The target was a HicB-like antitoxin domain-containing protein from Achromobacter: MQTAKWDFQIAQPERDGDEWRIGYTLISPIAGVPSESIAIDERFHSAHGAIAEATRLAQIHIADLNGEAPTFERPSDSEVPFDKDQRF

The starting binder was a 118-residue nanobody: EVQLVESGGGLVQPGGSLRLSCAASDYSFSSYVHGWYRQAPGKGREFVAAILSNGRTIYADSVKGRFTISRDNSKNTVYLQMNSLRAEDTAVYYCAATLFSRGVKRYWGQGTQVTVSS

The site combined a helical face of the target, from E53 to D64, with the strand around A39 and nearby loops. The nanobody's CDR2 lay near target D64 and P70, while CDR3 reached from the helix to the strand and the acidic D41 and E42. Numbering is sequential along each chain, not by an antibody scheme.

All structures and binding effects here were computed, and only experiments could confirm them. Every substitution was in the nanobody, and each mutant was compared with the parent, the best design up to that point.

## I58V, T98A and F100N

In I58→V/T98→A/F100→N, the original I58 lay against target I60 and P70, T98 grazed L57, and F100 covered L57, I60 and H61. By the model, the mutant was far less likely to bind. It had no reliable placement, so no single substitution could be blamed.

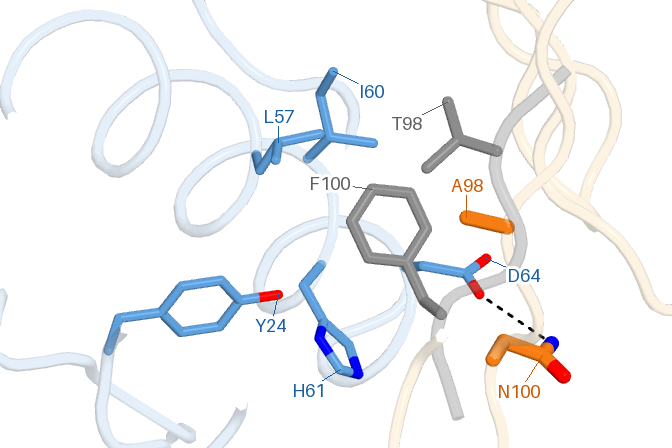
F100→N/T98→A near target L57, I60 and H61, with old side chains gray, new ones orange and target residues blue. These views use one predicted model apiece and draw its polar contacts as dashes; the text goes by what most predictions agree on, which may be fewer bonds.

## S53W, I58V and F100L

S53→W/I58→V/F100→L changed the same hydrophobic contacts at 58 and 100, plus a serine hydrogen-bonded to target D64. Predicted binding fell sharply. The complex was too uncertain to interpret, though tryptophan may have been too bulky for the serine's place.

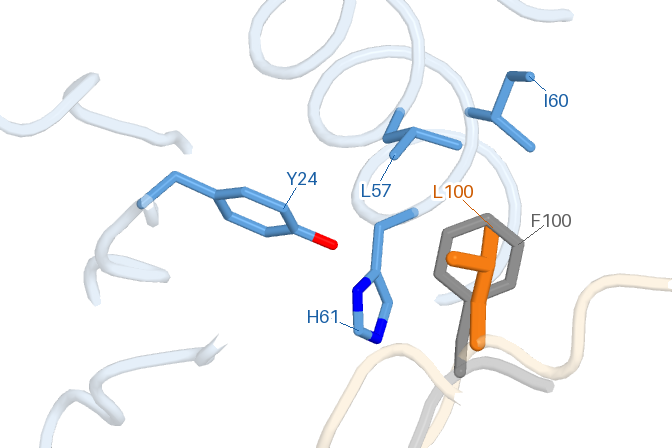
F100→L beside target Y24, L57, I60 and H61.

## H34N

H34→N replaced a CDR1 residue with no lasting target contact. The modelled interaction was essentially unchanged, and the parent stayed. Asparagine made no steady contact either, although binder L52 lost touch with target A63.

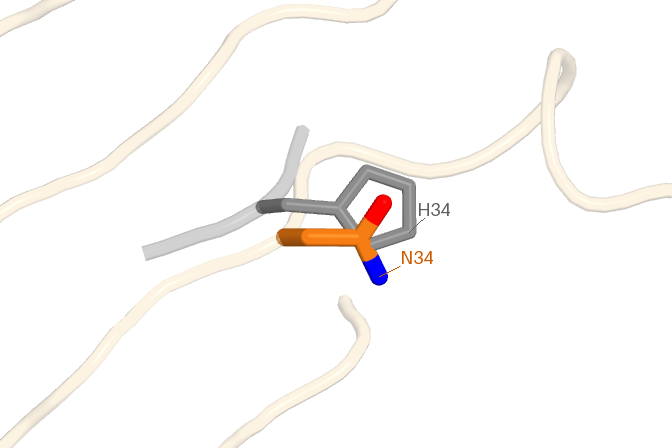
H34→N, with no target residue near enough to draw.

## F100W and V104M

F100→W/V104→M paired the helix-facing phenylalanine with a valine that nestled against target Y24, I40 and L57 and formed backbone hydrogen bonds with A39 and D41. The modelled interaction got weaker. Tryptophan hydrogen-bonded to D64 but left L57, while methionine kept only I40 and lost the backbone bonds. The larger side chains probably fitted this surface less well.

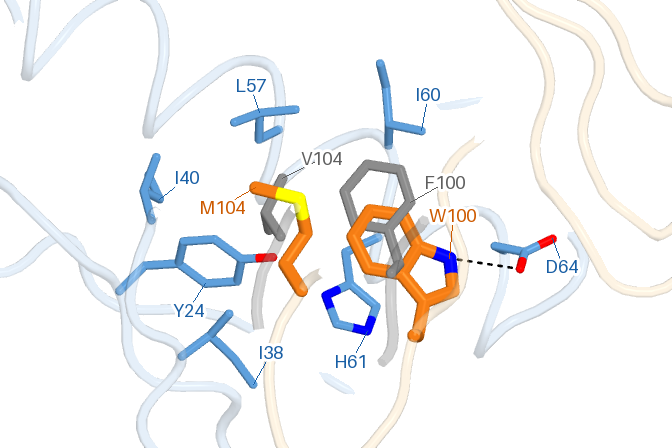
F100→W/V104→M among target Y24, I40, L57, I60, H61 and D64.

## I58L

I58→L rearranged the side chain resting on target I60 and P70. Predicted binding hardly moved, and isoleucine was retained. Leucine kept I60 and traded P70 for F72, apparently an even exchange.

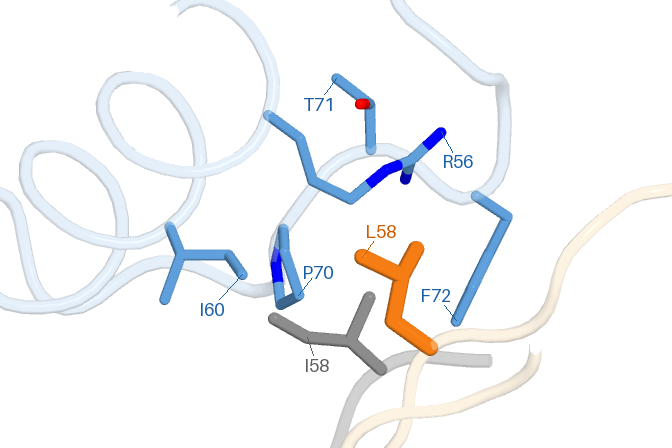
I58→L near target I60, P70 and F72.

## V33A, R56H and R106T

V33→A/R56→H/R106→T came next. Binder V33 touched target I60, binder R56 lay along G67 and E68 with a hydrogen bond to the G67 backbone, and R106 formed salt bridges with E42 and E53. The combination was predicted to diminish binding greatly. No dependable pose emerged, but losing the charge opposite the glutamates was one plausible cause.

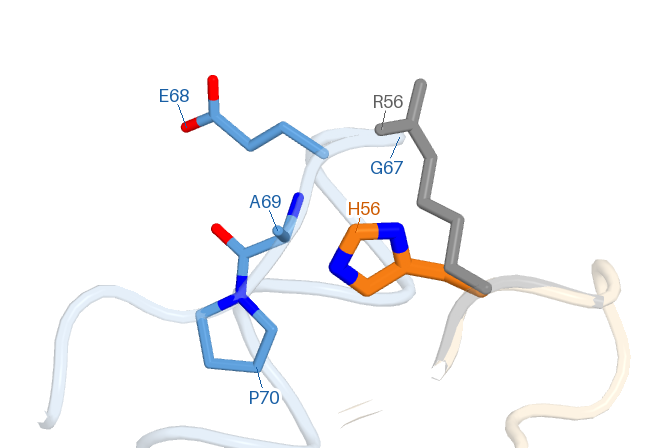
R56→H laid onto the parent's pose, near target G67, E68 and A69.

## T98A, F100Y and Y107P

T98→A/F100→Y/Y107→P altered the light contact with target L57, the ring on the helix, and a tyrosine with no steady partner. This mutant was much less likely to bind, by the model. Its position was unresolved, and either the added hydroxyl or a proline-constrained backbone might have disturbed CDR3.

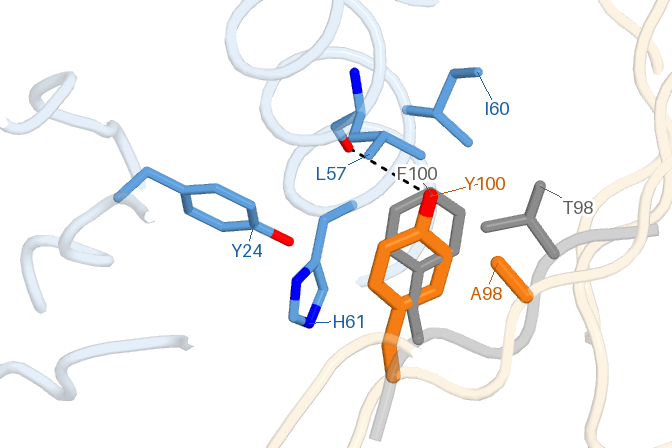
F100→Y/T98→A near target L57, I60 and H61.

## S53N and T98D

S53→N/T98→D replaced the serine bonded to target D64 and the threonine skimming L57. Modelled binding weakened. Asparagine found no steady partner, aspartate still only skimmed L57, and binder L52 lost A63 and D64. CDR2 seemed to have loosened, though the added charge could also have contributed.

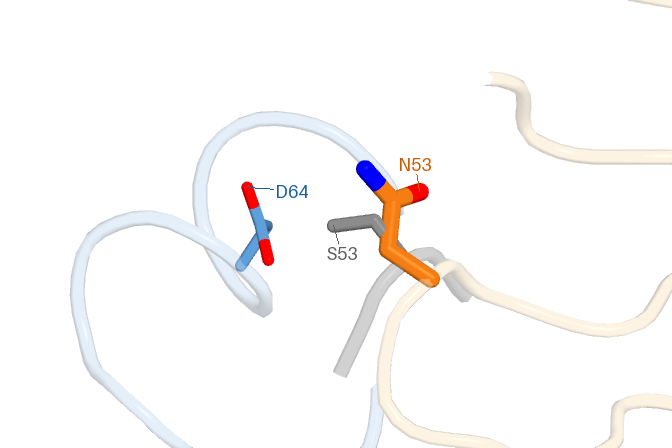
S53→N beside target D64.

## S53T and V104R

S53→T/V104→R changed that serine again, with the valine seated against target Y24, I40 and L57. The modelled interaction became far weaker. There was no trustworthy pose, but a long, charged arginine seemed ill suited to the valine's hydrophobic niche.

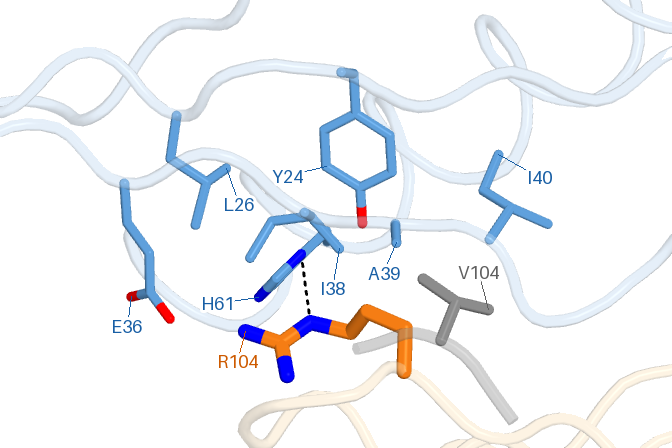
V104→R near target Y24, I38, A39 and I40.

## R106K

R106→K exchanged the arginine that lay against target E42, E53 and L57 and paired with both glutamates. The substitution was predicted to diminish binding. Lysine kept the salt bridges but lost the packing, and the nanobody shifted, shedding some CDR2 contacts. Charge alone was apparently insufficient without arginine's broad guanidinium group.

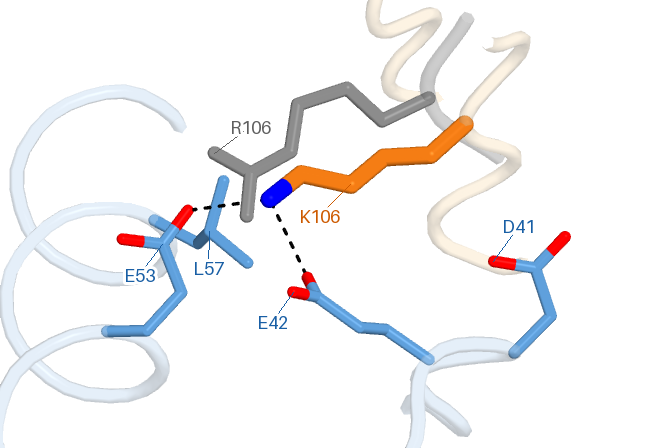
R106→K among target E42, E53 and L57.

## V104N

V104→N put a polar residue of similar size in place of the valine touching target Y24, I40 and L57. The model made this mutant less likely to bind. It could not be placed with confidence, but the isolated substitution suggested a need for nonpolar character here.

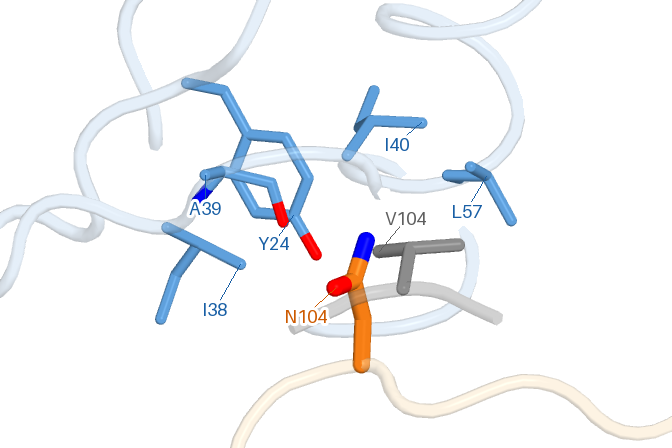
V104→N near target Y24, I40 and L57.

## S53T and R56H

S53→T/R56→H combined changes to the serine bonded to target D64 and the arginine along G67 and E68. The pair was predicted to boost binding and became the parent. Threonine hydrogen-bonded to D64, now with a backbone bond too, and rested against it. Histidine lay on E68 and A69, and binder L52 reached P70. CDR2 probably sat more snugly, though neither substitution was tested alone.

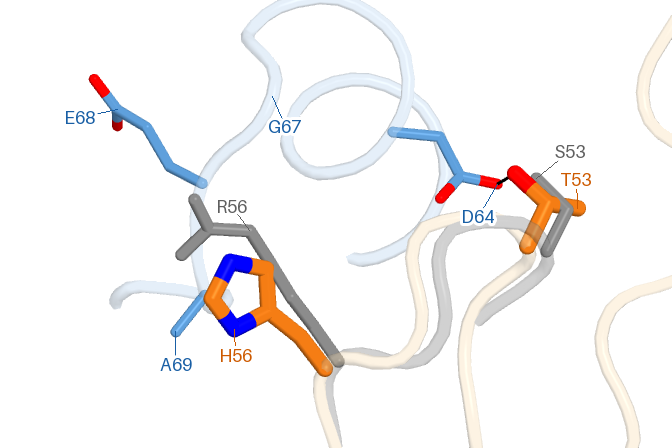
S53→T/R56→H beside target D64, G67, E68 and A69.

## I58V

I58→V shortened a side chain that now touched target I60, P70 and F72. The modelled interaction got stronger, and valine was carried forward. It gave up I60, but binder F47 reached F72 and N54 gained hydrogen bonds to A63 and D64. The smaller residue may have let its neighbours settle closer. The earlier losses involving I58→V therefore probably reflected its companion substitutions or the older background.

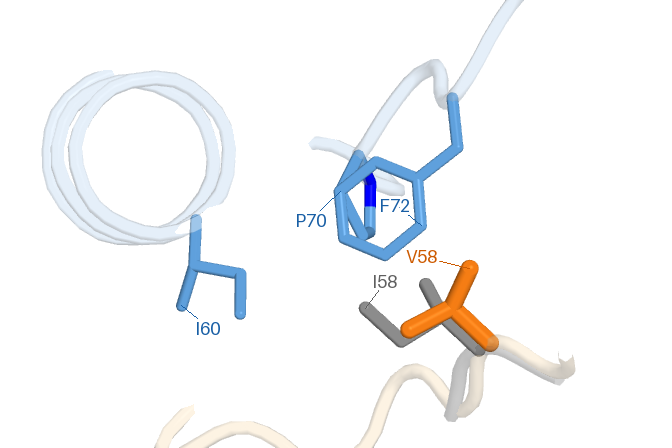
I58→V near target I60, P70 and F72.

## L99S, S101G and G103T

L99→S/S101→G/G103→T reworked CDR3. L99 had no steady partner, S101 brushed target I38 and H61, and G103 brushed I38 and A39. By the model, this mutant was more likely to bind, and it became the parent. Positions 99 and 101 gained no contacts, but T103 settled against A39 and D41, and binder R102 paired its backbone with A39. Better pairing with the target strand was a likely reason, though the credit belonged to the set.

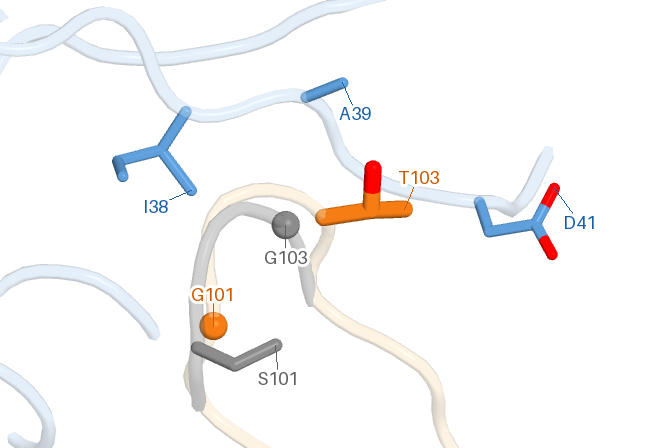
S101→G/G103→T along target I38, A39 and D41.

## T103L

T103→L replaced the threonine against target A39 and D41. Predicted binding stayed level, so threonine remained. Leucine touched the same residues, suggesting that the hydroxyl was dispensable.

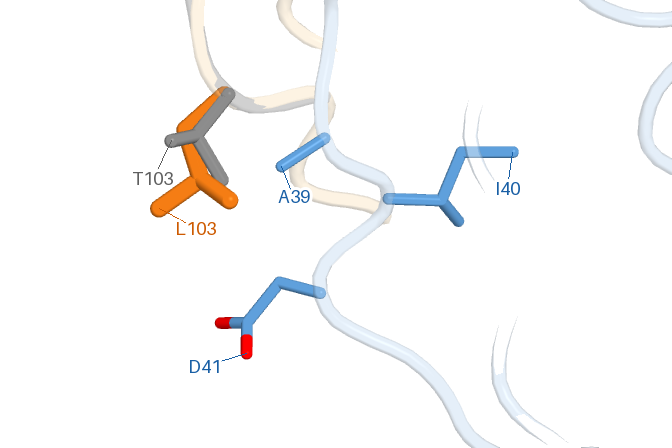
T103→L beside target A39, I40 and D41.

## F100L and T103G

F100→L/T103→G removed the ring on target L57, I60 and H61 and the side chain against A39 and D41. The modelled interaction weakened greatly. Leucine missed L57, and glycine only grazed I38 and A39. Thinner packing on both helix and strand could explain the loss.

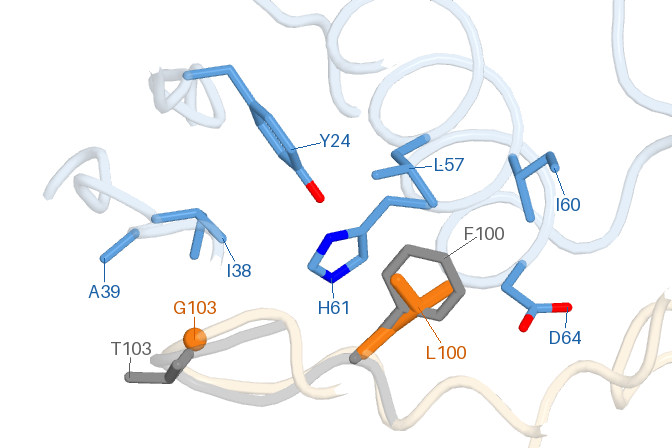
F100→L/T103→G near target I38, A39, L57, I60 and H61.

## V58W, F100L and R106L

V58→W/F100→L/R106→L changed the valine on target P70 and F72, the phenylalanine on the helix, and the arginine paired with E42 and E53. Binding was predicted to drop steeply. Tryptophan kept the valine's partners, but binder N54 lost its bonds to A63 and D64. L100 touched only H61 and D64, and L106 only L57. The missing salt bridges and poorer helix coverage probably both mattered.

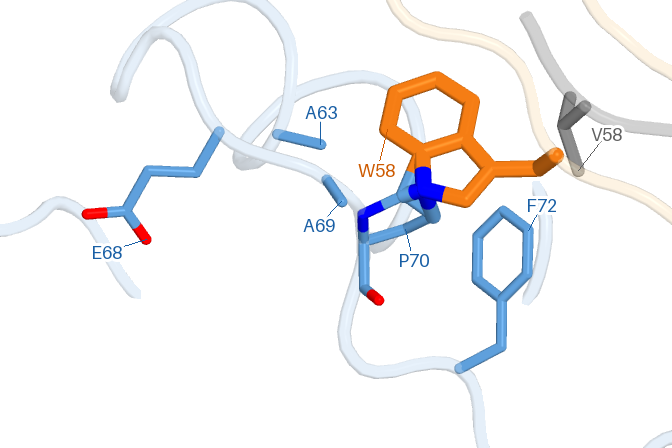
V58→W near target A63, E68, P70 and F72.

## A50V, V58I and R106Y

A50→V/V58→I/R106→Y altered an alanine just reaching target I60, the valine on P70 and F72, and the salt-bridging arginine. The model judged the mutant far less likely to bind. V50 added no contact, and I58 regained I60 while binder F47 lost F72 and N54 lost A63. Tyrosine kept the arginine's packing and hydrogen-bonded to E53 but formed no salt bridges, suggesting that shape could not replace charge.

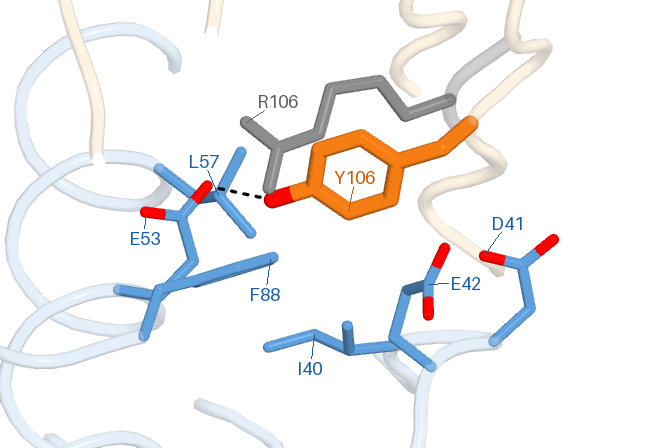
R106→Y among target E42, E53 and L57.

## The resulting design

The best design carried S53→T/R56→H/I58→V/L99→S/S101→G/G103→T. It had a confidently modelled interface and was predicted to be far more likely to bind than the starting nanobody.

Its sequence was: EVQLVESGGGLVQPGGSLRLSCAASDYSFSSYVHGWYRQAPGKGREFVAAILTNGHTVYADSVKGRFTISRDNSKNTVYLQMNSLRAEDTAVYYCAATSFGRTVKRYWGQGTQVTVSS

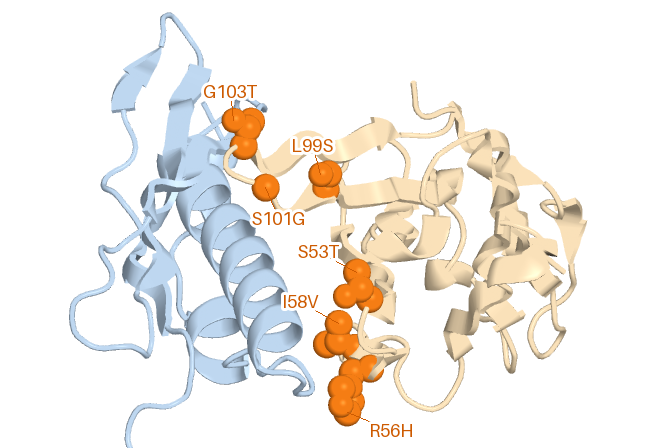
The final complex, with the target pale blue, the binder pale orange and the substituted side chains as orange spheres.

## What the target wants

In CDR3, the predictions favored phenylalanine at 100 over target L57, I60 and H61, although that position was never changed alone. They favored a compact, nonpolar valine at 104 against Y24 and I40, with the loop backbone paired to A39 and D41. At 106 they favored arginine, which offered E42 and E53 both charge and packing. Threonine or leucine served at 103, alongside S99 and G101.

In CDR2, they favored a small hydroxyl-bearing residue at 53 for target D64, best as threonine together with H56 against E68 and A69. Valine at 58 suited P70 and F72, and seemed to leave room for binder F47 and N54 to engage.

The predictions argued against polar or long side chains at 104, replacing F100 or R106, and returning to a larger residue at 58. Asparagine or tryptophan at 53 also fared poorly, though only in combination with other substitutions.